# A helical minibinder on the strands and loops of UPF0311 protein Asru_0217_02

The binder covered a stretch of beta strands and neighbouring loops on UPF0311 protein Asru_0217_02, from Pseudomonadota, laying two helices across them. All structures here were modelled, and every effect on binding was a computational judgement of the interface, not a measurement.

Target sequence: MADIRTTPLFTLTLQVGPLQRLGAGPMGERLVGVVDGGAFEGERLRGTVMPGGSDWIIARPDGVMQLDVRLVLKTDDDALIGMTYRGWRHGPEAVMARLGRGEAVDPSEYYFRTTVMFETGAAKYLWLTRMAAVGTGHRPPGGPVYHVFEVL

Starting binder: GGDGDDDEEREALREELEELLAQIYALLRQTRAVVKEYFKHAGDDDDDVERLRAELNALRRQMSALQRMIEAVRRRLAQ

The two are predicted to dock like this:
Amino acid sequence: MADIRTTPLFTLTLQVGPLQRLGAGPMGERLVGVVDGGAFEGERLRGTVMPGGSDWIIARPDGVMQLDVRLVLKTDDDALIGMTYRGWRHGPEAVMARLGRGEAVDPSEYYFRTTVMFETGAAKYLWLTRMAAVGTGHRPPGGPVYHVFEVL
Amino acid sequence: GGDGDDDEEREALREELEELLAQIYALLRQTRAVVKEYFKHAGDDDDDVERLRAELNALRRQMSALQRMIEAVRRRLAQ
Repeated sequence: MADIRTTPLFTLTLQVGPLQRLGAGPMGERLVGVVDGGAFEGERLRGTVMPGGSDWIIARPDGVMQLDVRLVLKTDDDALIGMTYRGWRHGPEAVMARLGRGEAVDPSEYYFRTTVMFETGAAKYLWLTRMAAVGTGHRPPGGPVYHVFEVL
Repeated sequence: GGDGDDDEEREALREELEELLAQIYALLRQTRAVVKEYFKHAGDDDDDVERLRAELNALRRQMSALQRMIEAVRRRLAQ
């Protein structure tokens, strides 16, 4: 099979506090974004993002931002779902500078993709634990927005 | 006895939670739509970009306020 097919799973927005800069250390420049909340909605599940998650970012010398995120989602029927994703954000230096200044940048001008895994003990949502998932990210004003897809 | 009053209060809290959740989903859909429109103006330097940026920031503030209300109702339901 030469192709991968996907279907939408949900849209997610996060409320992220100011980046905490740990500085340039032996592992690279570490930035931490604390997640204060958010919401998600898809055809099969929806809810809110629990406070207390975080994005542990390495800013690489080659200009790649590597994201490492752990969240807990709470569905509208009270199930808890762990969501872990890694991401890569990069593009031409001038484009990334515009994005960093908060200018409107078309998502096609840069790369922002994630790989996503879920975990839960809630029987109704165990189907999430048997899938690979991927996503696209956007950095509009007001906070990041992700579109998450189930890999078929 | 007093158990009936507790059940009534919990049911009212559940109804409030459902209403708040409906509101935050509506804000999420609105945010998605405004983000899509915002990116159509990528590279433009006009009043539309500024207006959409302000709208997205306002939607963020509204979602943050709803998140706090949702968490408060959830804490009361957990007692």

Each variant was compared with the parent sequence, the best design up to that point. All mutations were in the binder.

## Around the target's Ala104 loop

Phe39→Leu + Val49→Tyr changed a first-helix ring lying against target Val105, Pro107, His138 and Pro140, and a second-helix valine that grazed target Ala104. The pair was predicted to be strongly deleterious. The binder could not be placed reliably; leucine may have underfilled the ring's site, or tyrosine crowded the loop.

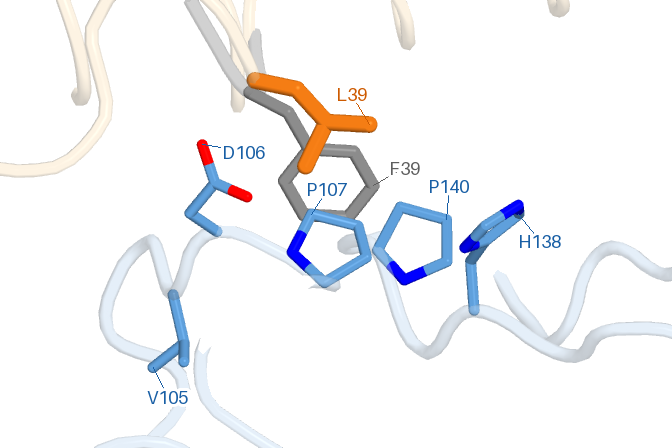
Phe39→Leu, overlaid on the parent pose near target Val105, Pro107, His138 and Pro140, with the old side chain gray, the new one orange and target residues blue. The close-ups each come from a single predicted structure, whose polar contacts are dashed; the text counts only contacts that most of the models share.

Arg29→Leu + Arg53→Gln replaced one arginine salt-bridged to target Glu41 and another that hydrogen-bonded to the target's Gly102 backbone and touched Pro141. Predicted binding was much weaker. Gln53 kept its contacts, but Leu29 only brushed Glu41, which binder Tyr25 also stopped touching. The lost charge pair was the likelier cause.

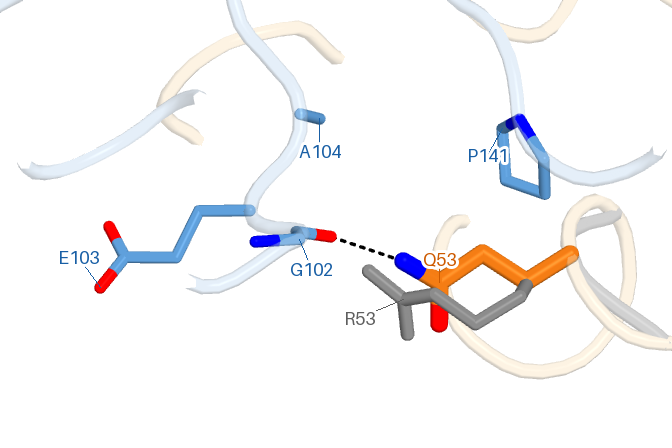
Arg53→Gln beside target Gly102 and Pro141.

Next came Tyr38→Trp + Ala42→Gly. The tyrosine touched target Ala104 and Pro141 and hydrogen-bonded to the Ala104 backbone, while the alanine, in the binder's loop, met target Ala104, Val105 and Asp106. This was expected to hurt badly, and no dependable pose emerged. Tryptophan may have been too bulky, or glycine too flexible.

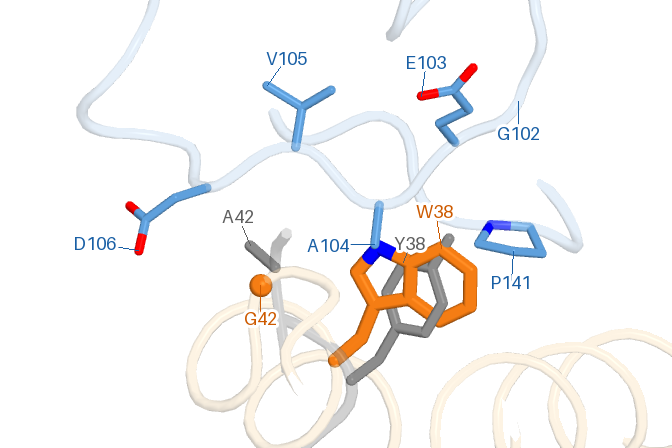
Tyr38→Trp + Ala42→Gly, overlaid on the parent pose near target Ala104, Val105, Asp106 and Pro141.

Tyr38→Glu + Val49→Lys put charges at two positions that bordered target Ala104. Predicted binding was weaker. Glu38 found no lasting partner, and Lys49 sat near target Arg98, suggesting both lost packing and repulsion between positive charges.

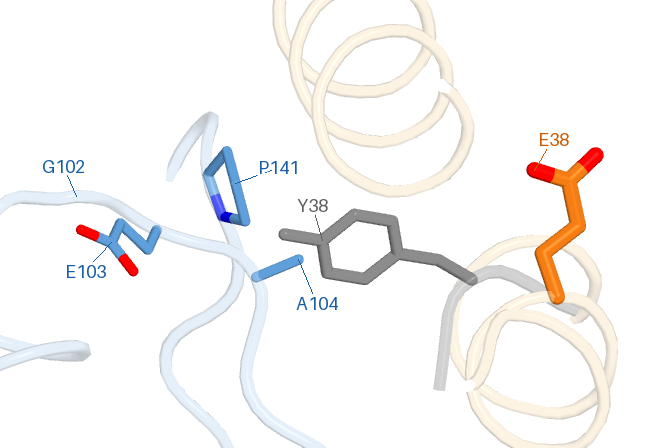
Tyr38→Glu near target Ala104 and Pro141.

## The first helix and the turn beyond it

In Tyr25→Gln + Leu56→Lys, the original tyrosine lay across target Glu41, Arg46 and Gly47, hydrogen-bonding to the Gly47 backbone, and the second-helix leucine touched target Pro141. The variant was predicted to be highly deleterious. Its placement was uncertain, plausibly because flexible polar chains had replaced two packing surfaces.

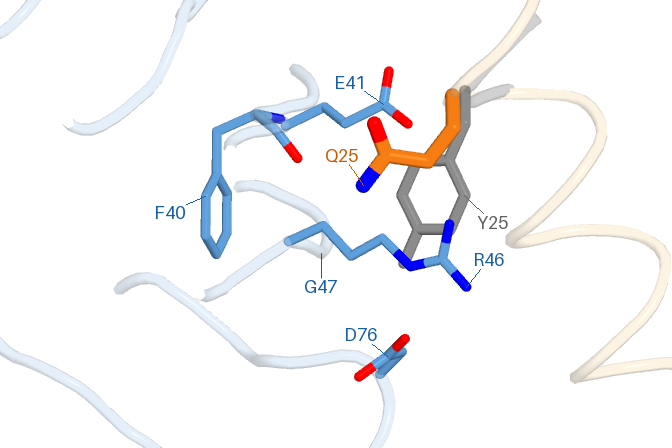
Tyr25→Gln, overlaid on the parent pose near target Glu41, Arg46 and Gly47.

Phe39→Leu + Ala42→Gln altered two residues that shared target Val105. Predicted binding fell sharply, again without a trustworthy pose. Both variants carrying Leu39 had now fared poorly, pointing to a need for the ring, although that mutation was never tried alone.

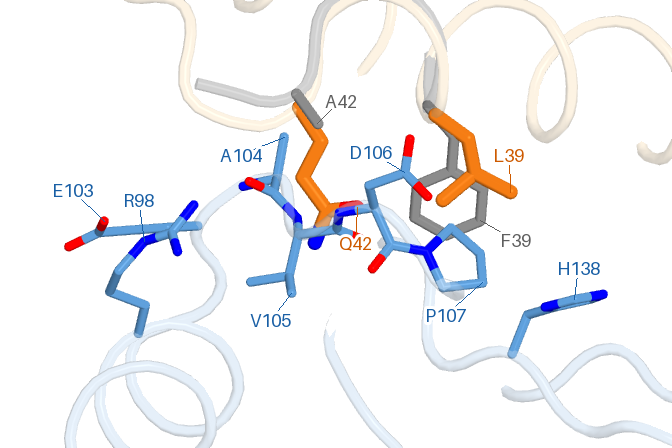
Phe39→Leu + Ala42→Gln, overlaid on the parent pose near target Ala104, Val105, Pro107 and His138.

Tyr38→Phe + Gly43→Asn removed the hydroxyl beside target Ala104 and replaced a loop glycine that skimmed target Arg98 and Ala104. The pair was expected to hurt greatly. The binder moved, neither new residue held a contact, and binder Phe39 left target Val105, His138 and Pro140. Glycine allows unusual backbone angles, so its loss may have reshaped the turn.

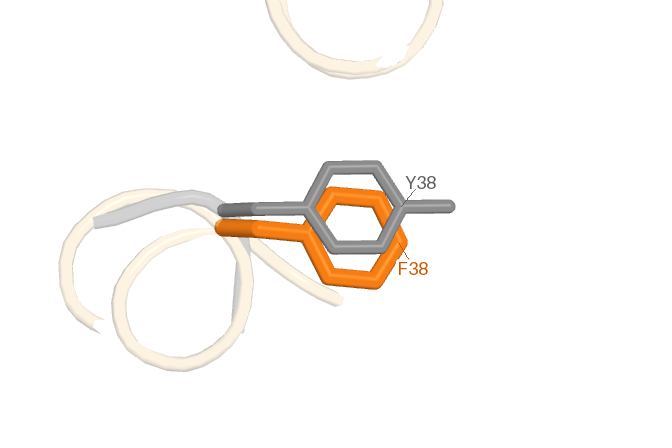
Tyr38→Phe, with the old binder overlaid on the new pose and no target residue near enough to draw.

## Along the strands under both helices

Ser64→Leu + Gln67→Arg changed a second-helix serine that just reached target Gln15, and a glutamine that touched target Gly37 and hydrogen-bonded to the target's Val49 backbone. Predicted binding was far weaker. With no credible pose the cause was unclear, though arginine may have been too long to reproduce that bond.

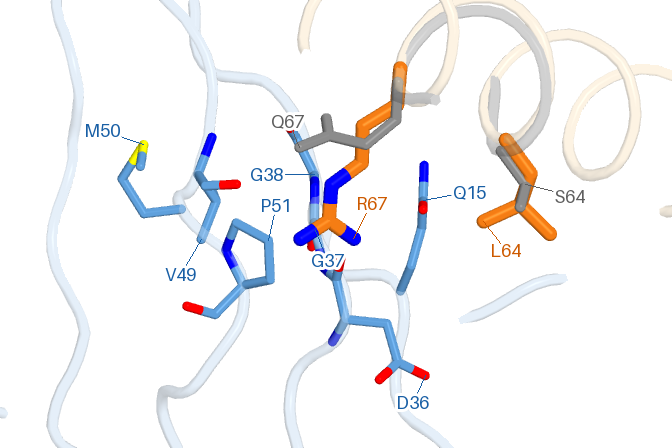
Ser64→Leu + Gln67→Arg, overlaid on the parent pose near target Gln15, Gly37 and Val49.

Arg60→Leu + Ile70→Tyr replaced an arginine hydrogen-bonded to the backbones of target Val16 and Gly142, and an isoleucine marginally touching target Thr48. The effect was predicted to be severely deleterious. The modelled complex was unreliable; a branched leucine near the target backbone or a bulky ring at 70 could have fitted poorly.

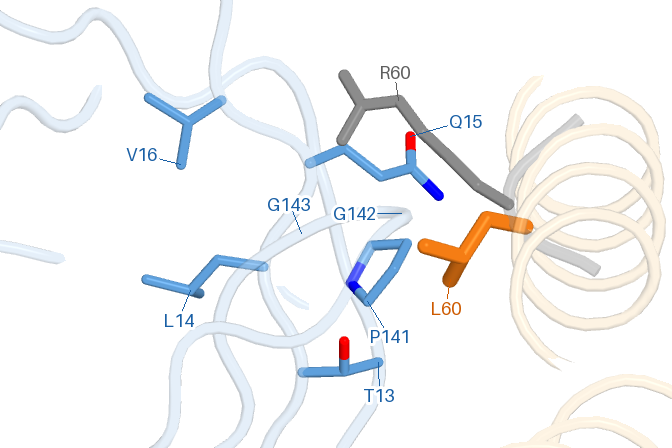
Arg60→Leu, overlaid on the parent pose near target Val16 and Gly142.

Tyr25→Phe + Arg60→Gly removed the side chains bonded to the target backbone at Gly47 and at Val16 and Gly142. Predicted binding was stronger, and this variant became the parent sequence. Phe25 kept the tyrosine's packing and added target Asp76. Gly60 scarcely reached target Gly142, while binder Ser64 gained a hydrogen bond to target Gln15. The lost bonds appeared dispensable, and removing arginine perhaps let the helix settle, but neither mutation could be credited alone.

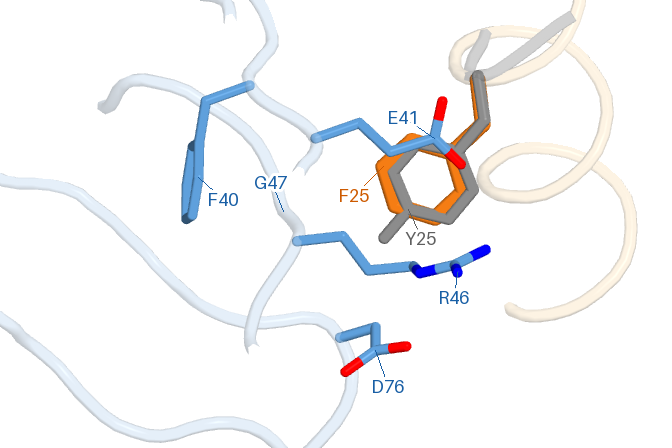
Tyr25→Phe among target Glu41, Arg46, Gly47 and Asp76.

## Target Pro141 and Thr48

Tyr38→Phe + Leu56→Ala trimmed two residues flanking target Pro141. The combination was expected to hurt. Both still touched the proline, and Phe38 retained target Ala104 but lacked the hydrogen bond. That loss, or alanine's smaller nonpolar surface, could explain the decline.

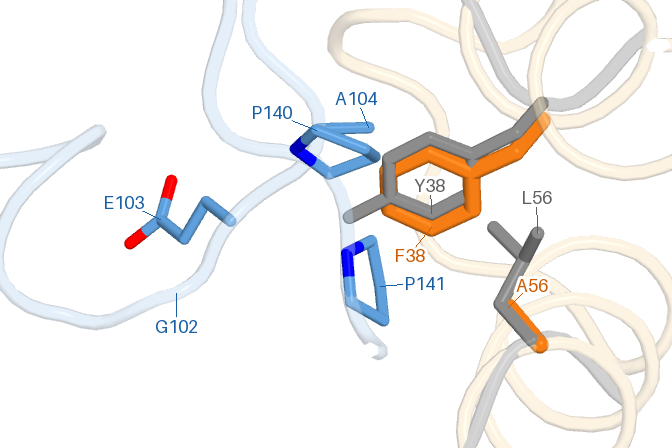
Tyr38→Phe + Leu56→Ala around target Ala104 and Pro141.

Leu56→Met + Arg74→Lys changed that same leucine and an arginine that hydrogen-bonded to target Thr48 while lying against the like-charged target Lys74. Predicted binding was much weaker. Met56 met target Pro107 instead of Pro141, and the new lysine only grazed Thr48. Binder Leu21 lost target Asp76, and binder Phe39 and Ala42 lost target Val105. Shape seemingly mattered even where charge and hydrophobicity were conserved.

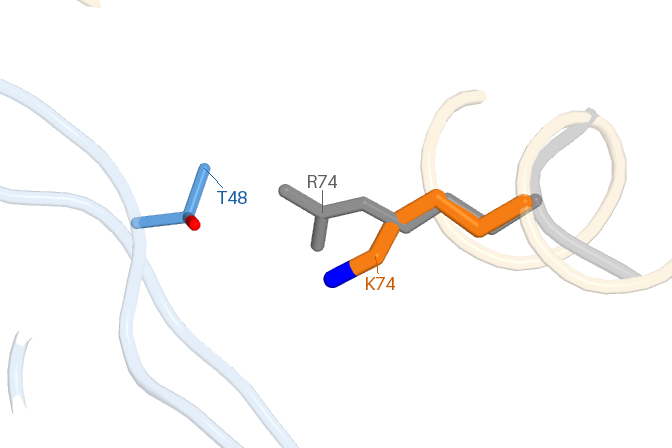
Arg74→Lys near target Thr48, with the old binder overlaid on the new pose.

Tyr38→Arg + Ile70→Tyr replaced the ring between target Ala104 and Pro141 and enlarged the residue near target Thr48. This was predicted to be strongly deleterious. Arg38 salt-bridged to target Asp106 and hydrogen-bonded to Ser108, while Tyr70 remained peripheral. The binder shifted: its Arg32 paired with target Glu41 and its Leu21 moved from target Asp76 to Thr48, while its Ile24 and Val35 lost target Ala39 and Pro140. The new salt bridges apparently did not repay the disturbed packing.

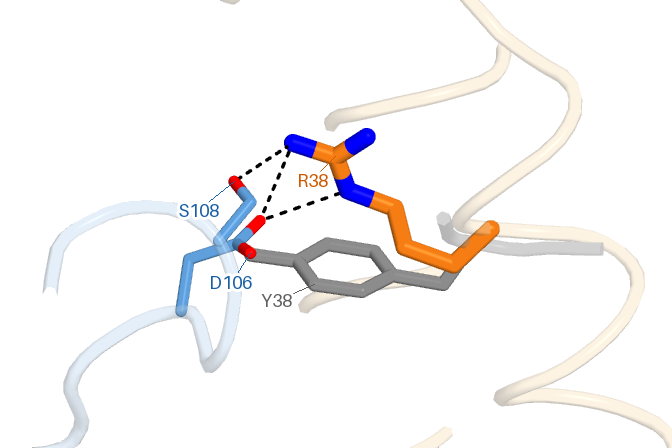
Tyr38→Arg near target Asp106 and Ser108, with the old binder overlaid on the new pose.

## Target Thr11, His138 and Gln15

Arg32→Leu + Ala42→Met changed a first-helix arginine, hydrogen-bonded to target Thr11 in this parent, and the alanine against target Ala104, Val105 and Asp106. The pair was predicted to be neutral and was not kept. Leu32 touched target Thr11 and Val145, Met42 preserved the alanine's contacts, and binder Phe39 gained target Asp106. Position 42 seemed to have room for a longer side chain.

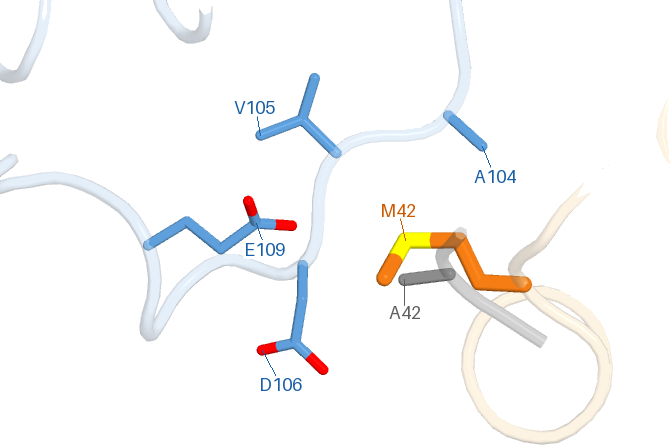
Ala42→Met against target Ala104, Val105 and Asp106.

Arg32→Leu + Phe39→Tyr replaced the same arginine at target Thr11 and added a hydroxyl to the ring beside target His138. It was predicted to be beneficial and became the parent sequence. Leu32 again met target Thr11 and Val145. Tyr39 gave up target Pro140, kept Val105, Pro107 and His138, and hydrogen-bonded to the histidine. That bond was a plausible source of the gain, although Leu32 might also have helped, its benefit previously masked by Met42.

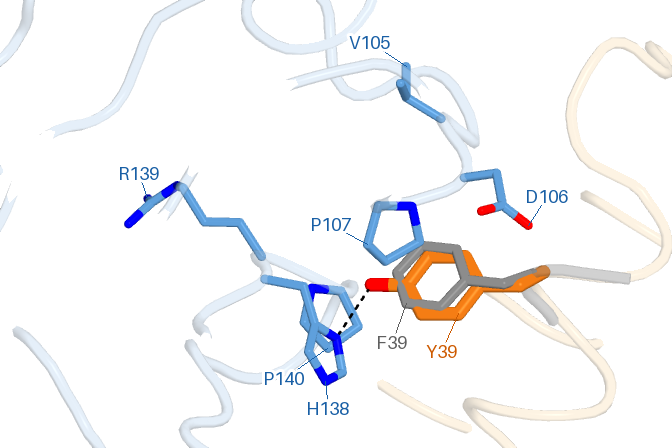
Phe39→Tyr among target Val105, Pro107, His138 and Pro140.

Glu11→Ala + Ser64→Arg changed a first-helix glutamate lying outside the interface and the serine hydrogen-bonded to target Gln15. Predicted binding was essentially unchanged, so the parent sequence stayed. Ala11 remained out of contact, Arg64 rested against Gln15 without the bond, and binder Gln67 gained one to the target's Gly38 backbone, perhaps an even trade.

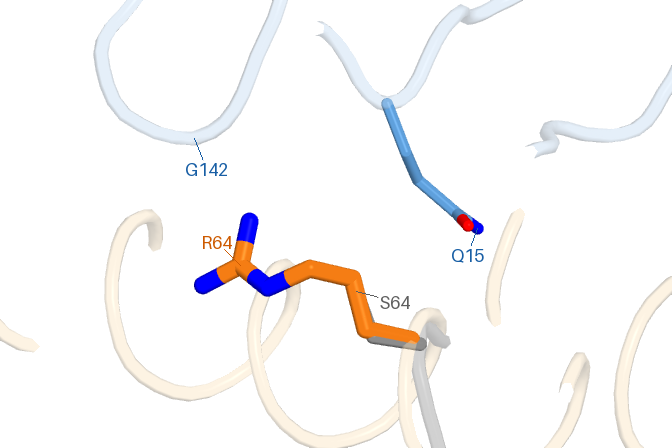
Ser64→Arg beside target Gln15 and Gly142.

## The whole interface

The best design carried Tyr25→Phe + Arg32→Leu + Phe39→Tyr + Arg60→Gly. Its interface was modelled with confidence, and its predicted binding was far stronger than the starting binder's.

Final binder: GGDGDDDEEREALREELEELLAQIFALLRQTLAVVKEYYKHAGDDDDDVERLRAELNALGRQMSALQRMIEAVRRRLAQ

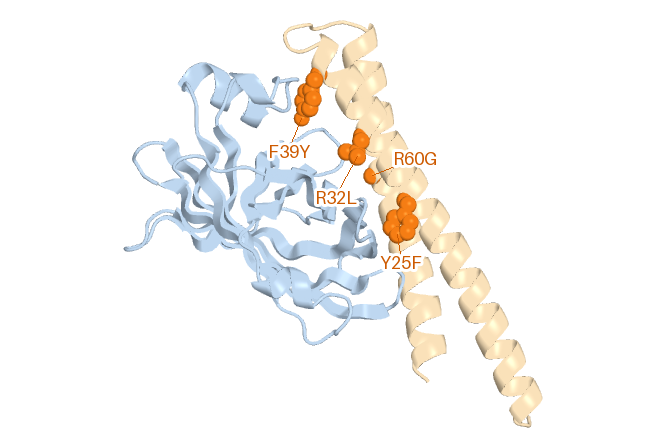
The final complex, with the target pale blue, the binder pale orange and side chains differing from the start as orange spheres.

Because mutations came in pairs, each preference was an inference. On the first helix, the predictions favored aromatic rings: Phe25 over target Glu41, Arg46 and Gly47, Tyr38 between target Ala104 and Pro141, and Tyr39 bonded to target His138. Every variant replacing Tyr38 fared worse, though its hydrogen bond was absent from the final model. Nonpolar Leu21, Ile24, Leu28, Leu32 and Val35 filled out this face, and positively charged Arg29 paired with target Glu41.

On the second helix, the predictions favored Leu56 against target Pro141, a minimal residue at 60, Gln67 bonded to the target's Val49 backbone, and Arg74 reaching target Thr48. Binder positions 42 and 64 appeared to tolerate methionine and arginine, respectively. They disfavored variants that removed the ring at binder position 25 or 39, placed a charge at 38 or 56, put tyrosine at 70, or replaced the loop's Gly43.